Designing a minibinder for ribosomal protein uL5

The target is large ribosomal subunit protein uL5 from Albidiferax ferrireducens.

Target sequence: MARLQQHFREKLAPELMAKFGYTSPMQVPRLTKITLNMGVSEAVADKKVMDHAVSDLGKIAGQKPVVTMSKKAIAGFKIRENQAIGCMVTLRGVQMFEFLDRFVTVALPRVRDFRGISGRAFDGRGNYNIGVKEQIIFPEIEYDKVDALRGLNISITTTAKTDEECKALLTGFRFPFKN

Starting binder: SEYDEALEDFKELYEELKEKLGDDPEPSAFIKQMEYYLDEFSKKSEEEFTDSEWSQLMNWGSIMLIILEQN

Predicted complex (target, then binder):
């Protein structure tokens, strides 16, 4: 069992139950999945760039990514329908909690001039979305061996029904929210 | 120009994603980040745009497109 998974079960879930007055353990908000998306527009001109991006994201996630295809054309980006434009991976269970642990404890502190993440910008549907500017903040990435710096979106999906519940859940996992 | 077209498409993706995500009192952290990039890119002329900034604009735009298509 992953460290944060055990922490949630043994400590955080009881604390949330007391805080919000839940009558059933099933009411306690929990993490459902974490989705990583990396944009790779350069792959339009050079397919080898996609292989590098897939490799980097695979190292970060611990799971092989899938290539993402656009469903519509975007003229300004020179993107046609059904064109490879990025890669993604969905993490659940043990792999999700292991990623979360590395993200919060190792990767986020590596962000240059890091002052915390917004604690007031939840989407109201149990999701928290944040962009990471450079993949090199992750310990699995060797700076000397990357071909290019790439950003990714990290989408955290929960069963929380309110922003307050979602924020309390993520705070319990030690997300460094700023005031 | 190519620059004007890319920036307009980025803005369109941003507006569409902002409208689709959430009915909370504030946009998500990701949407706020995209708003920041849109503002910073709009302040620059085409000649001031580096290759890295071109890549950032297109890569973040591609991420927004994929998120929109997954919802």
């Amino acid at each position: 069992m992953a460290r944060l998974q055990q922490h949630f079960r043994e400590k955080l879930a009881p604390e949330l139950m007391a805080k919000f007055g839940y009558t059933s353990p099933m009411q306690v908000p929990r993490l459902t999945k974490i989705t990583l998306n990396m944009g790779v527009s350069e792959a339009v001109a050079d397919k080898k760039v996609m292989d590098h991006a897939v490799s980097d994201l695979g190292k970060i996630a611990g799971q092989k990514p899938v290539v993402t295809m656009s469903k519509k054309a975007i003229a300004g980006f020179k993107i046609r329908e059904n064109q490879a434009i990025g890669c993604m991976v969905t993490l659940r269970g043990v792999q999700m909690f292991e990623f979360l642990d590395r993200f919060v404890t190792v990767a986020l502190p590596r962000v240059r001039d890091f002052r915390g993440i917004s604690g007031r910008a939840f989407d109201g549907r149990g999701n928290y979305n944040i962009g990471v500017k450079e993949q090199i903040i992750f310990p699995e990435i060797e700076y000397d061996k990357v071909d290019a710096l790439r950003g990714l979106n990290i989408s955290i999906t929960t069963t929380a029904k309110t922003d307050e519940e979602c924020k309390a859940l993520l705070t319990g996992f030690r997300f460094p929210f700023k005031n | 120009s190519e620059y004007d077209e890319a920036l307009e498409d980025f803005k369109e993706l941003y507006e569409e994603l902002k409208e689709k995500l959430g009915d909370d009192p504030e946009p998500s952290a990701f949407i706020k980040q995209m708003e920041y990039y849109l503002d910073e890119f709009s302040k620059k002329s085409e000649e001031e745009f580096t290759d890295s900034e071109w890549s950032q604009l297109m890569n973040w735009g591609s991420i927004m497109l994929i998120i929109l298509e997954q919802n």

All structures and effects here come from comparing computer predictions, and none was measured.

What do Asp24→Asn and Ile63→Val do to the starting binder, our initial template? Loop residue Asp24 grazes target Phe122, while Ile63, in the third helix, rests on target Met38, Gly39 and Leu152.

Prediction: The pair is harmless, and the template stays. Asn24 has no lasting contact and Val63 keeps only Met38, so a slightly smaller hydrophobic residue seems tolerable here.

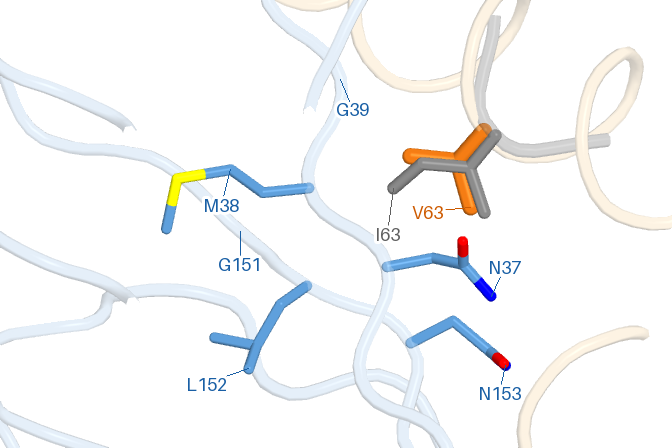
Ile63→Val near target Met38, Gly39 and Leu152, with the old side chain gray, the new one orange and target residues blue. The close-ups each come from a single predicted structure, whose polar contacts are dashed; only those that persist from model to model count as bonds in the text.

What about Phe30→Trp, Trp60→Phe and Leu65→Ala? Phe30, in the second helix, lies on target strand residues 129–131 and Asn153. In the third helix, Trp60 covers target Gly131, Val132, Gly151 and Leu152, and Leu65 meets target Lys72, Ile74 and Ile85.

Prediction: Binding is far weaker, and the mutant is dropped. It cannot be placed reliably on the target. Resizing three hydrophobic residues at once probably spoils the fit.

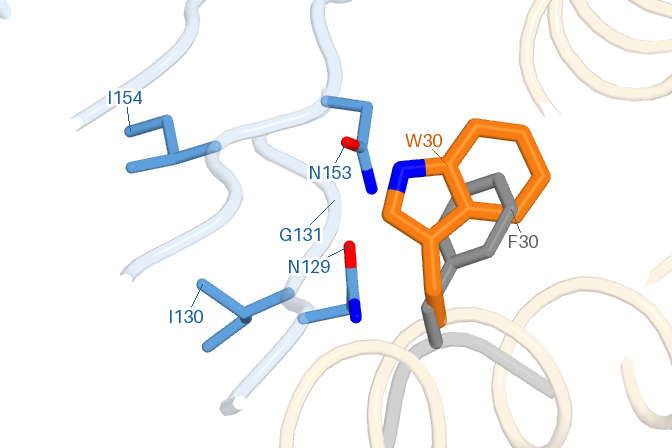
Phe30→Trp near target Asn129, Ile130 and Gly131, with the mutant overlaid on the template's pose.

How does the first helix take Glu2→Asp and Glu5→Tyr? Glu2 forms a salt bridge with target Lys78, and Glu5 leans on target Ala75 and Gly76.

Prediction: Binding is about the same, so the template stands. Asp2 preserves the charge and the bridge, while Tyr5 only skims Gly76, suggesting that its ring finds little to cover.

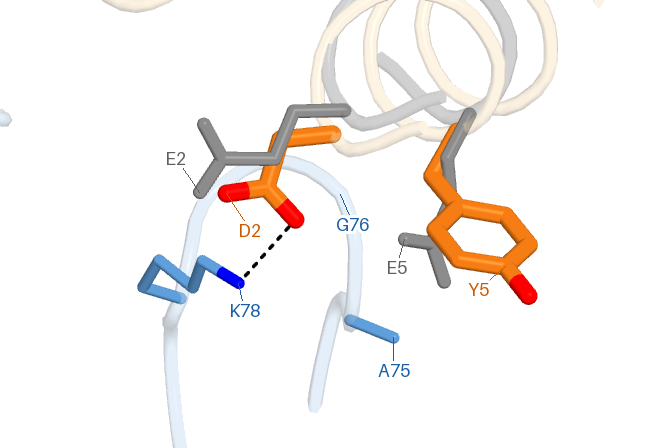
Glu2→Asp and Glu5→Tyr beside target Ala75, Gly76 and Lys78.

Do Asp24→Glu and Ser55→Gln make a difference? Asp24 brushes target Phe122, and Ser55, in the third helix, hardly reaches target Ser41 and Glu42.

Prediction: The modelled interaction is essentially unchanged, and neither is kept. Glu24 remains marginal. Gln55 hydrogen-bonds to Ser41 and Glu42, but losses elsewhere, including a backbone bond to target Ala121, may offset this.

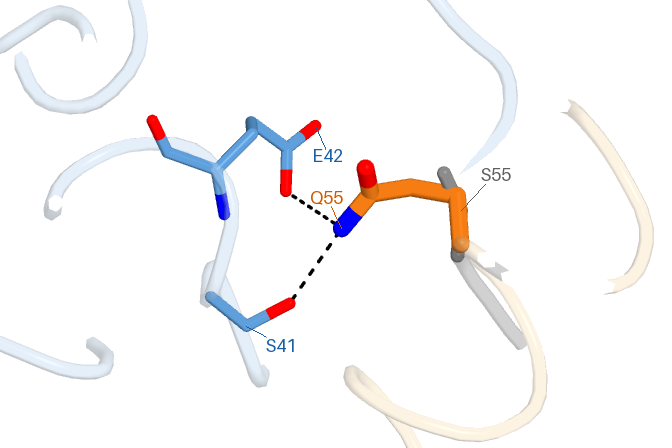
Ser55→Gln beside target Ser41 and Glu42.

What follows from Leu13→Met, Asp24→Trp and Ser55→Thr? Leu13, in the first helix, sits against target Phe77, while the other two touch the target only lightly.

Prediction: These replacements weaken binding and are discarded. Met13 still meets Phe77, Thr55 reaches target Glu42, and Trp24 finds no stable partner. The contacts offer no clear explanation.

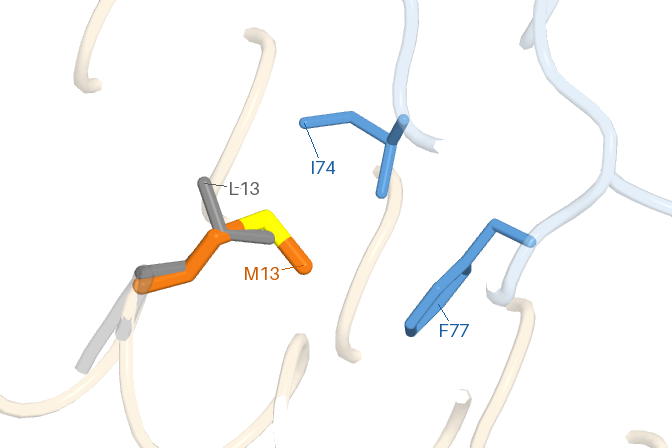
Leu13→Met near target Ile74 and Phe77.

Where do Ser62→Met and Glu69→Gln lead? Both are in the third helix. Ser62 touches target Ile85, and Glu69 hydrogen-bonds to the backbone of target Lys71 and Lys72.

Prediction: Binding is stronger, and this mutant becomes the template. Met62 spans target Ser41, Phe77 and Ile85, plausibly filling hydrophobic space that serine left open. Gln69 bonds to the backbone of target Met69 and Lys71, helped perhaps by an amide that both donates and accepts hydrogen bonds. Either replacement could be responsible.

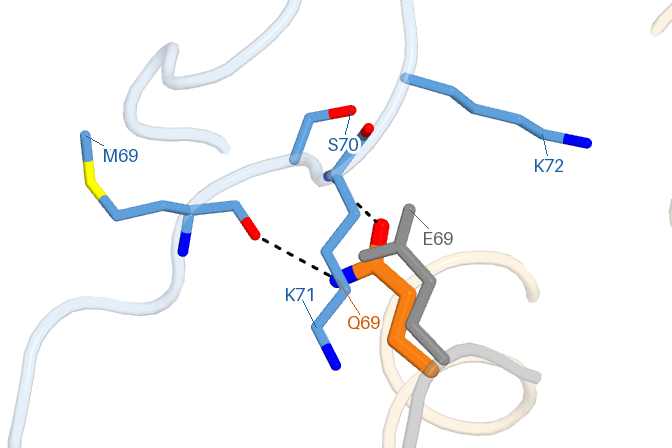
Glu69→Gln along target Met69, Ser70, Lys71 and Lys72.

How do Tyr37→His and Ile63→Asn fare? Tyr37, in the second helix, skims target Lys133, and Ile63 lies on target Met38, Gly39 and Leu152.

Prediction: The pair is harmful and is set aside. His37 stays peripheral, while Asn63 trades its packing for a hydrogen bond to the backbone of target Asn153. Since valine was tolerated, the likely problem is polarity on a hydrophobic patch.

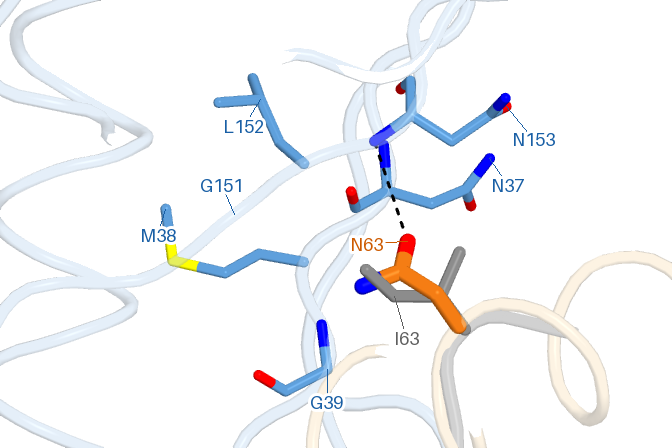
Ile63→Asn among target Met38, Gly39, Leu152 and Asn153.

What happens with Ser28→Ile, Ser55→Lys and Asn59→Asp? Loop residue Ser28 grazes target Ala121, and Ser55 grazes target Ser41 and Glu42. Asn59, in the third helix, rests on target Gly39 and hydrogen-bonds to Ser41.

Prediction: Together they boost binding, and all three enter the template. Ile28 nestles against target Phe114 and Ile130 and forms a backbone bond with target Gly131. Lys55 makes a salt bridge with Glu42 and bonds to the backbone of target Leu149, despite the like charge of target Arg150 nearby. Asp59 keeps the old contacts. Hydrophobic burial and charge pairing may both contribute.

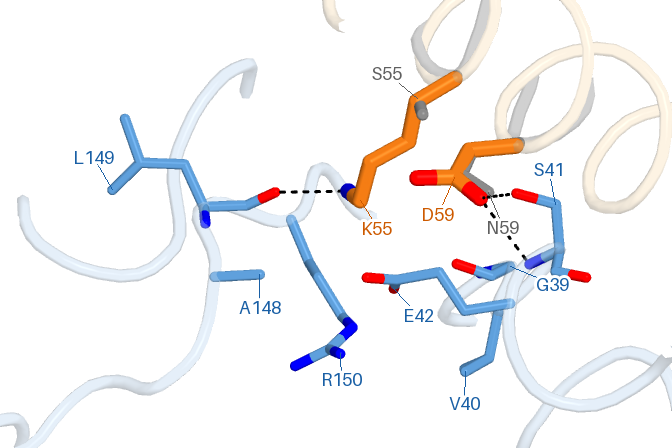
Asn59→Asp and Ser55→Lys near target Ser41, Glu42, Leu149 and Arg150.

What comes of Ala6→Asn, Met58→Lys and Ile63→Val? Ala6, in the first helix, touches target Gly76. Met58, in the third, meets target Phe77, and Ile63 covers target Met38, Gly39 and Leu152.

Prediction: Binding diminishes sharply, so the template is retained. Asn6 and Lys58 both lie against Phe77, and Val63 makes only glancing contacts. Valine was harmless in an earlier template, so suspicion falls on the polar groups crowding an aromatic ring.

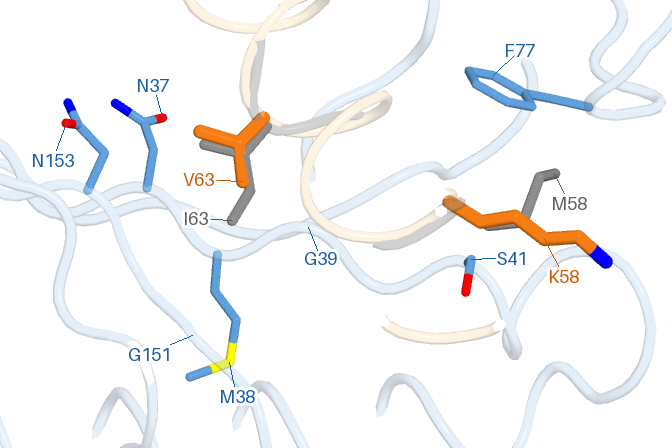
Ile63→Val and Met58→Lys near target Met38, Gly39, Ser41 and Phe77.

And Leu21→Asn, Ile28→Ser and Phe30→Val? Leu21, in the first helix, touches target Asn129. Ile28 meets target Phe114 and Ile130, and Phe30 covers target residues 129–131 and Asn153.

Prediction: The modelled interaction gets much weaker, and none is adopted. Asn21 loses steady contact, Ser28 lies by target Ala121, and Val30 keeps only Asn129. The strand has probably lost too much hydrophobic cover.

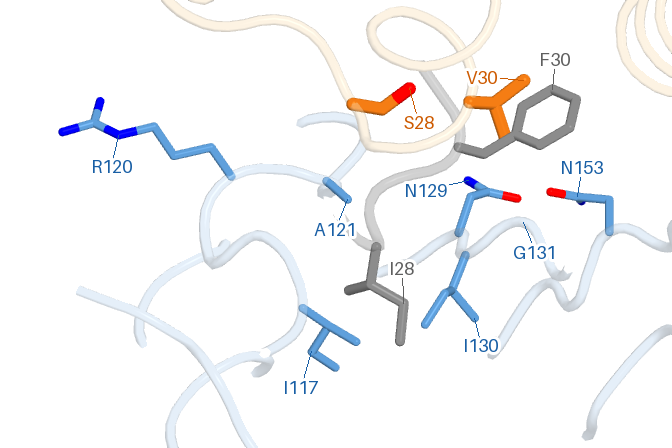
Phe30→Val and Ile28→Ser near target Ala121, Asn129 and Ile130.

What is the effect of Ala29→His, Asp59→Val and Gln70→Asn? Loop residue Ala29 brushes target Tyr128 and Asn129. Asp59 hydrogen-bonds to target Ser41, and Gln70, near the binder's end, to target Asn37.

Prediction: Binding is weaker, leaving the template in place. His29 gains packing on Tyr128 and Asn129, but Val59 has no polar group to offer Ser41, and the shorter Asn70 hardly reaches Asn37. The lost hydrogen bonds may outweigh the gain.

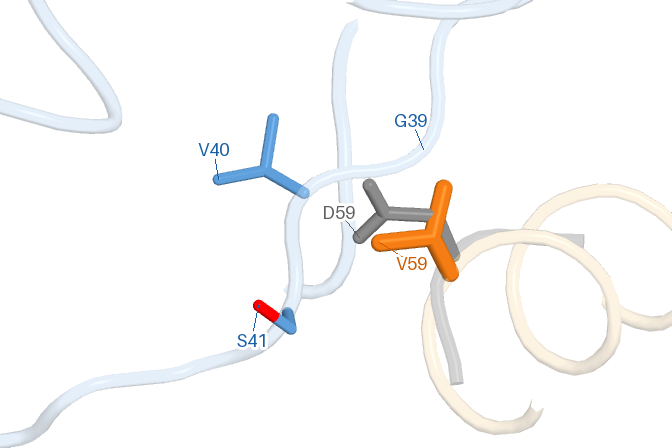
Asp59→Val beside target Gly39, Val40 and Ser41.

How does the loop respond to Glu26→Thr, Pro27→Tyr and Ala29→Leu? Glu26 lies against target Ile117 and Ser118, while Pro27 skims target Asp113 and Ala29 skims target Tyr128.

Prediction: The combination is very harmful and is abandoned. Thr26 moves to target Asn127, Tyr27 to target Asn129, and Leu29 onto target Tyr128 and Ile130. Removing a rigid proline while adding bulk may reshape the loop.

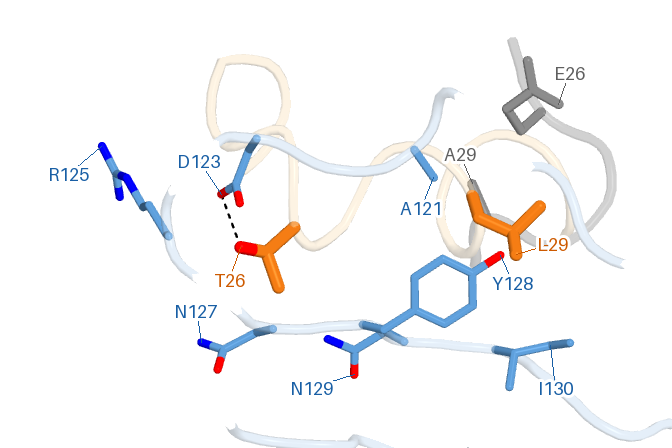
Glu26→Thr and Ala29→Leu near target Asn127, Tyr128 and Ile130, with the template overlaid on the mutant's pose.

What should we expect from Ile28→Tyr, Gln69→Asp and Gln70→Ser? Ile28 sits on target Phe114 and Ile130. Gln69 bonds to the backbone of target Met69 and Lys71, and Gln70 to target Asn37.

Prediction: Binding is much weaker, and the template holds. Tyr28 lies on target Asp123 instead, Asp69 keeps only Lys71, and Ser70 has no lasting partner. The ring may fit isoleucine's site poorly, and the shorter polar residues probably lack reach.

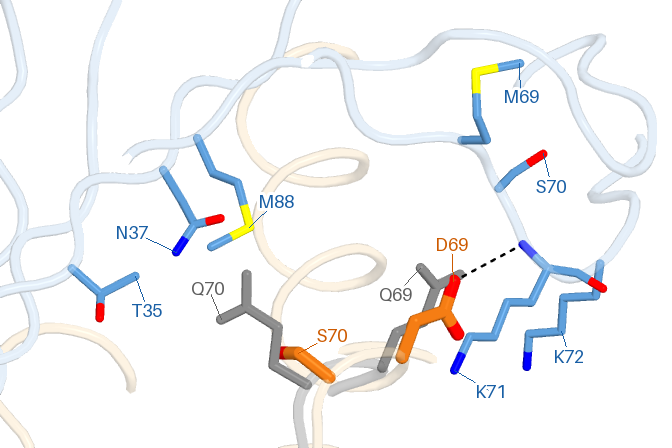
Gln69→Asp and Gln70→Ser near target Asn37, Met69 and Lys71.

Do Leu13→Phe and Gln69→Ala change the picture? Leu13 touches target Ile74 and Phe77, and Gln69 runs along target residues 69–71.

Prediction: They greatly diminish binding and are not kept. Phe13 retains both partners. Ala69 still touches Lys71 and bonds to it through its own backbone, but the side-chain hydrogen bonds are gone. That loss is a plausible cause, though the bulkier Phe13 may share the blame.

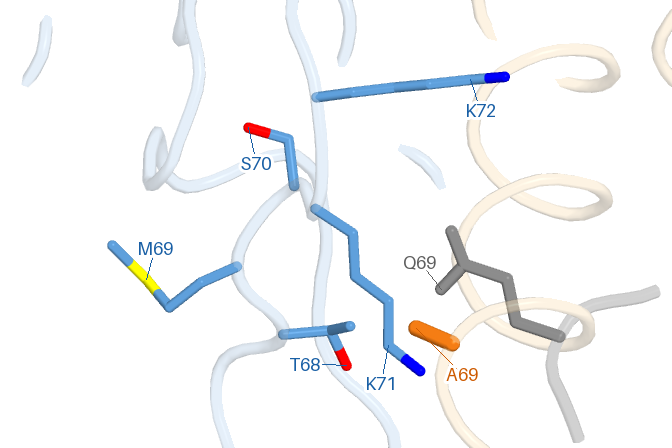
Gln69→Ala beside target Met69, Ser70 and Lys71.

What do Met58→Lys and Leu68→Ile bring to the third helix? Met58 rests on target Phe77, while Leu68 has no regular contact with the target.

Prediction: The modelled interaction gets weaker, so both are left behind. Lys58 still meets Phe77, and Ile68 stays out of contact. Both mutants carrying Lys58 fare worse, suggesting that this ring prefers an uncharged neighbour.

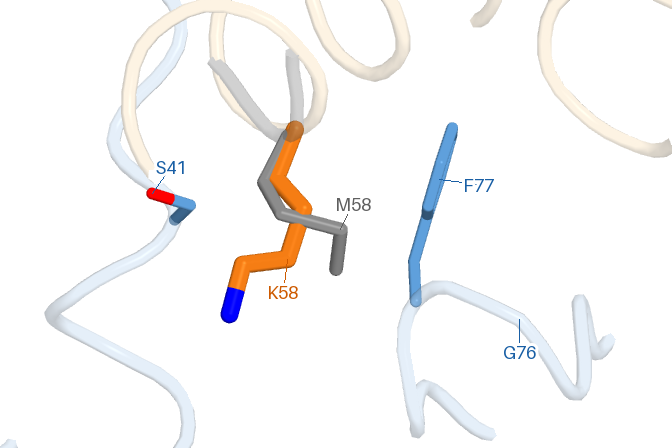
Met58→Lys near target Ser41, Gly76 and Phe77.

How about Ala6→Asn, Asp9→Ala and Ile28→Ser? Ala6 touches target Gly76. Asp9, also in the first helix, bonds to that glycine's backbone and meets target Ile74 and Phe77. Ile28 covers target Phe114 and Ile130.

Prediction: This set weakens binding and is passed over. The binder shifts, with Asn6 taking over the bond to Gly76, Ala9 touching Gly76 and Phe77, and Ser28 bonding to target Asp123. These contacts apparently cannot replace those lost.

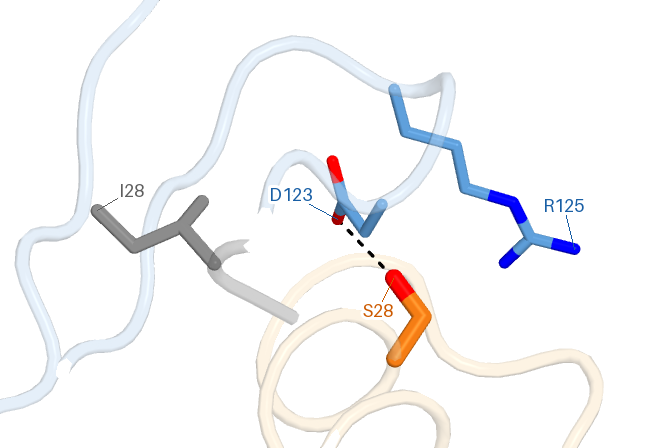
Ile28→Ser near target Asp123 and Arg125, with the template overlaid on the mutant's pose.

What results from Ile28→Ser, Gln33→Asn and Trp60→Gln? Ile28 meets target Phe114 and Ile130, and Gln33, in the second helix, bonds to the backbone of target Gly131. Trp60 covers target Val132, Lys133 and Gly151.

Prediction: Binding is weaker, and the template is unchanged. In a shifted pose, Ser28 lies on target Asp123, Asn33 bonds to target Asn129, and Gln60 loses steady contact. Giving up two hydrophobic anchors probably loosens the grip.

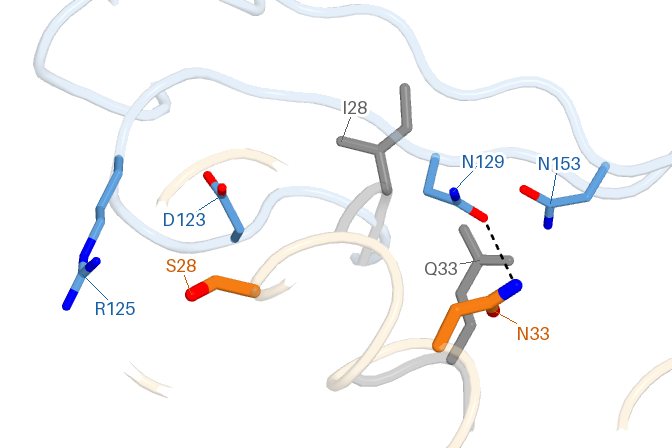
Ile28→Ser and Gln33→Asn near target Asp123 and Asn129, with the template overlaid on the mutant's pose.

Where do Leu21→Asn and Gln69→Tyr leave us? Leu21 leans on target Asn129, and Gln69 bonds to the backbone of target Met69 and Lys71.

Prediction: Binding drops steeply, and the mutant is rejected. The binder moves and Asn21 has no stable partner. Tyr69 lies on target Lys71 and Lys72 but lacks glutamine's side-chain bonds. Either loss could matter.

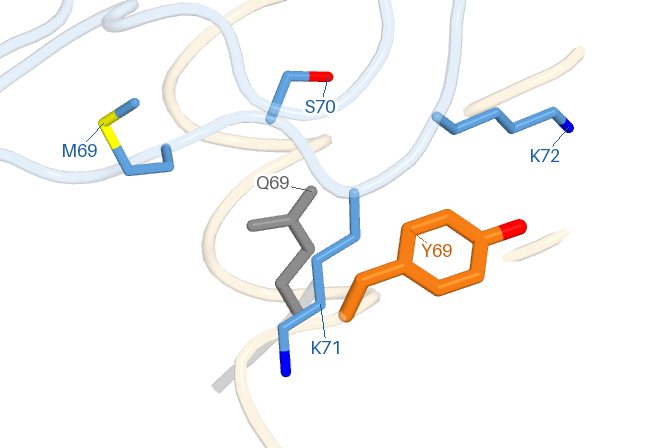
Gln69→Tyr along target Met69, Ser70, Lys71 and Lys72.

The best design carries Ser28→Ile, Ser55→Lys, Asn59→Asp, Ser62→Met and Glu69→Gln. Its interface is modelled with confidence, and its predicted binding is far stronger than the starting binder's.

Final binder: SEYDEALEDFKELYEELKEKLGDDPEPIAFIKQMEYYLDEFSKKSEEEFTDSEWKQLMDWGMIMLIILQQN

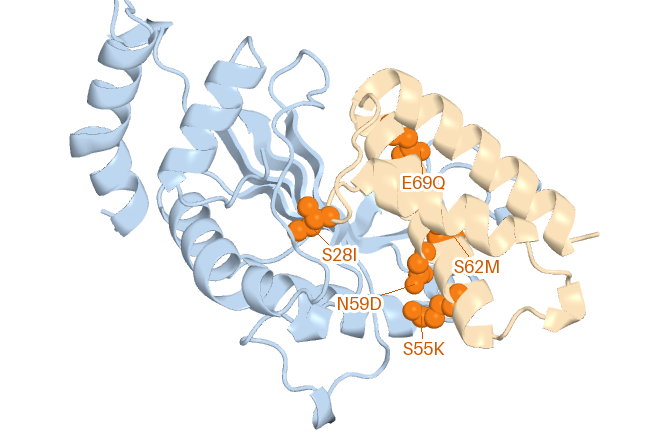
The final complex, with the target pale blue, the binder pale orange and the replaced side chains as orange spheres.

What, then, does this target want? Because replacements always came in groups, each preference is an inference. The predictions favor hydrophobic cover around target strand residues 129–132, from binder Leu21, Ile28, Phe30 and Trp60. They also favor binder Leu13, Met58, Met62 and Leu65 around target Ile74, Phe77 and Ile85, and an aliphatic residue at binder position 63 against target Met38.

Among polar contacts, they favor binder Lys55 opposite target Glu42, a hydrogen-bonding residue at binder position 59 for target Ser41, and glutamines at binder positions 69 and 70 that reach the backbone of target residues 69–71 and target Asn37. Binder position 2 accepts either acid opposite target Lys78.

The predictions argue against placing lysine next to target Phe77, making the binder's hydrophobic anchors small or polar, shortening its two terminal glutamines, or rebuilding its loop around Pro27 with bulky residues.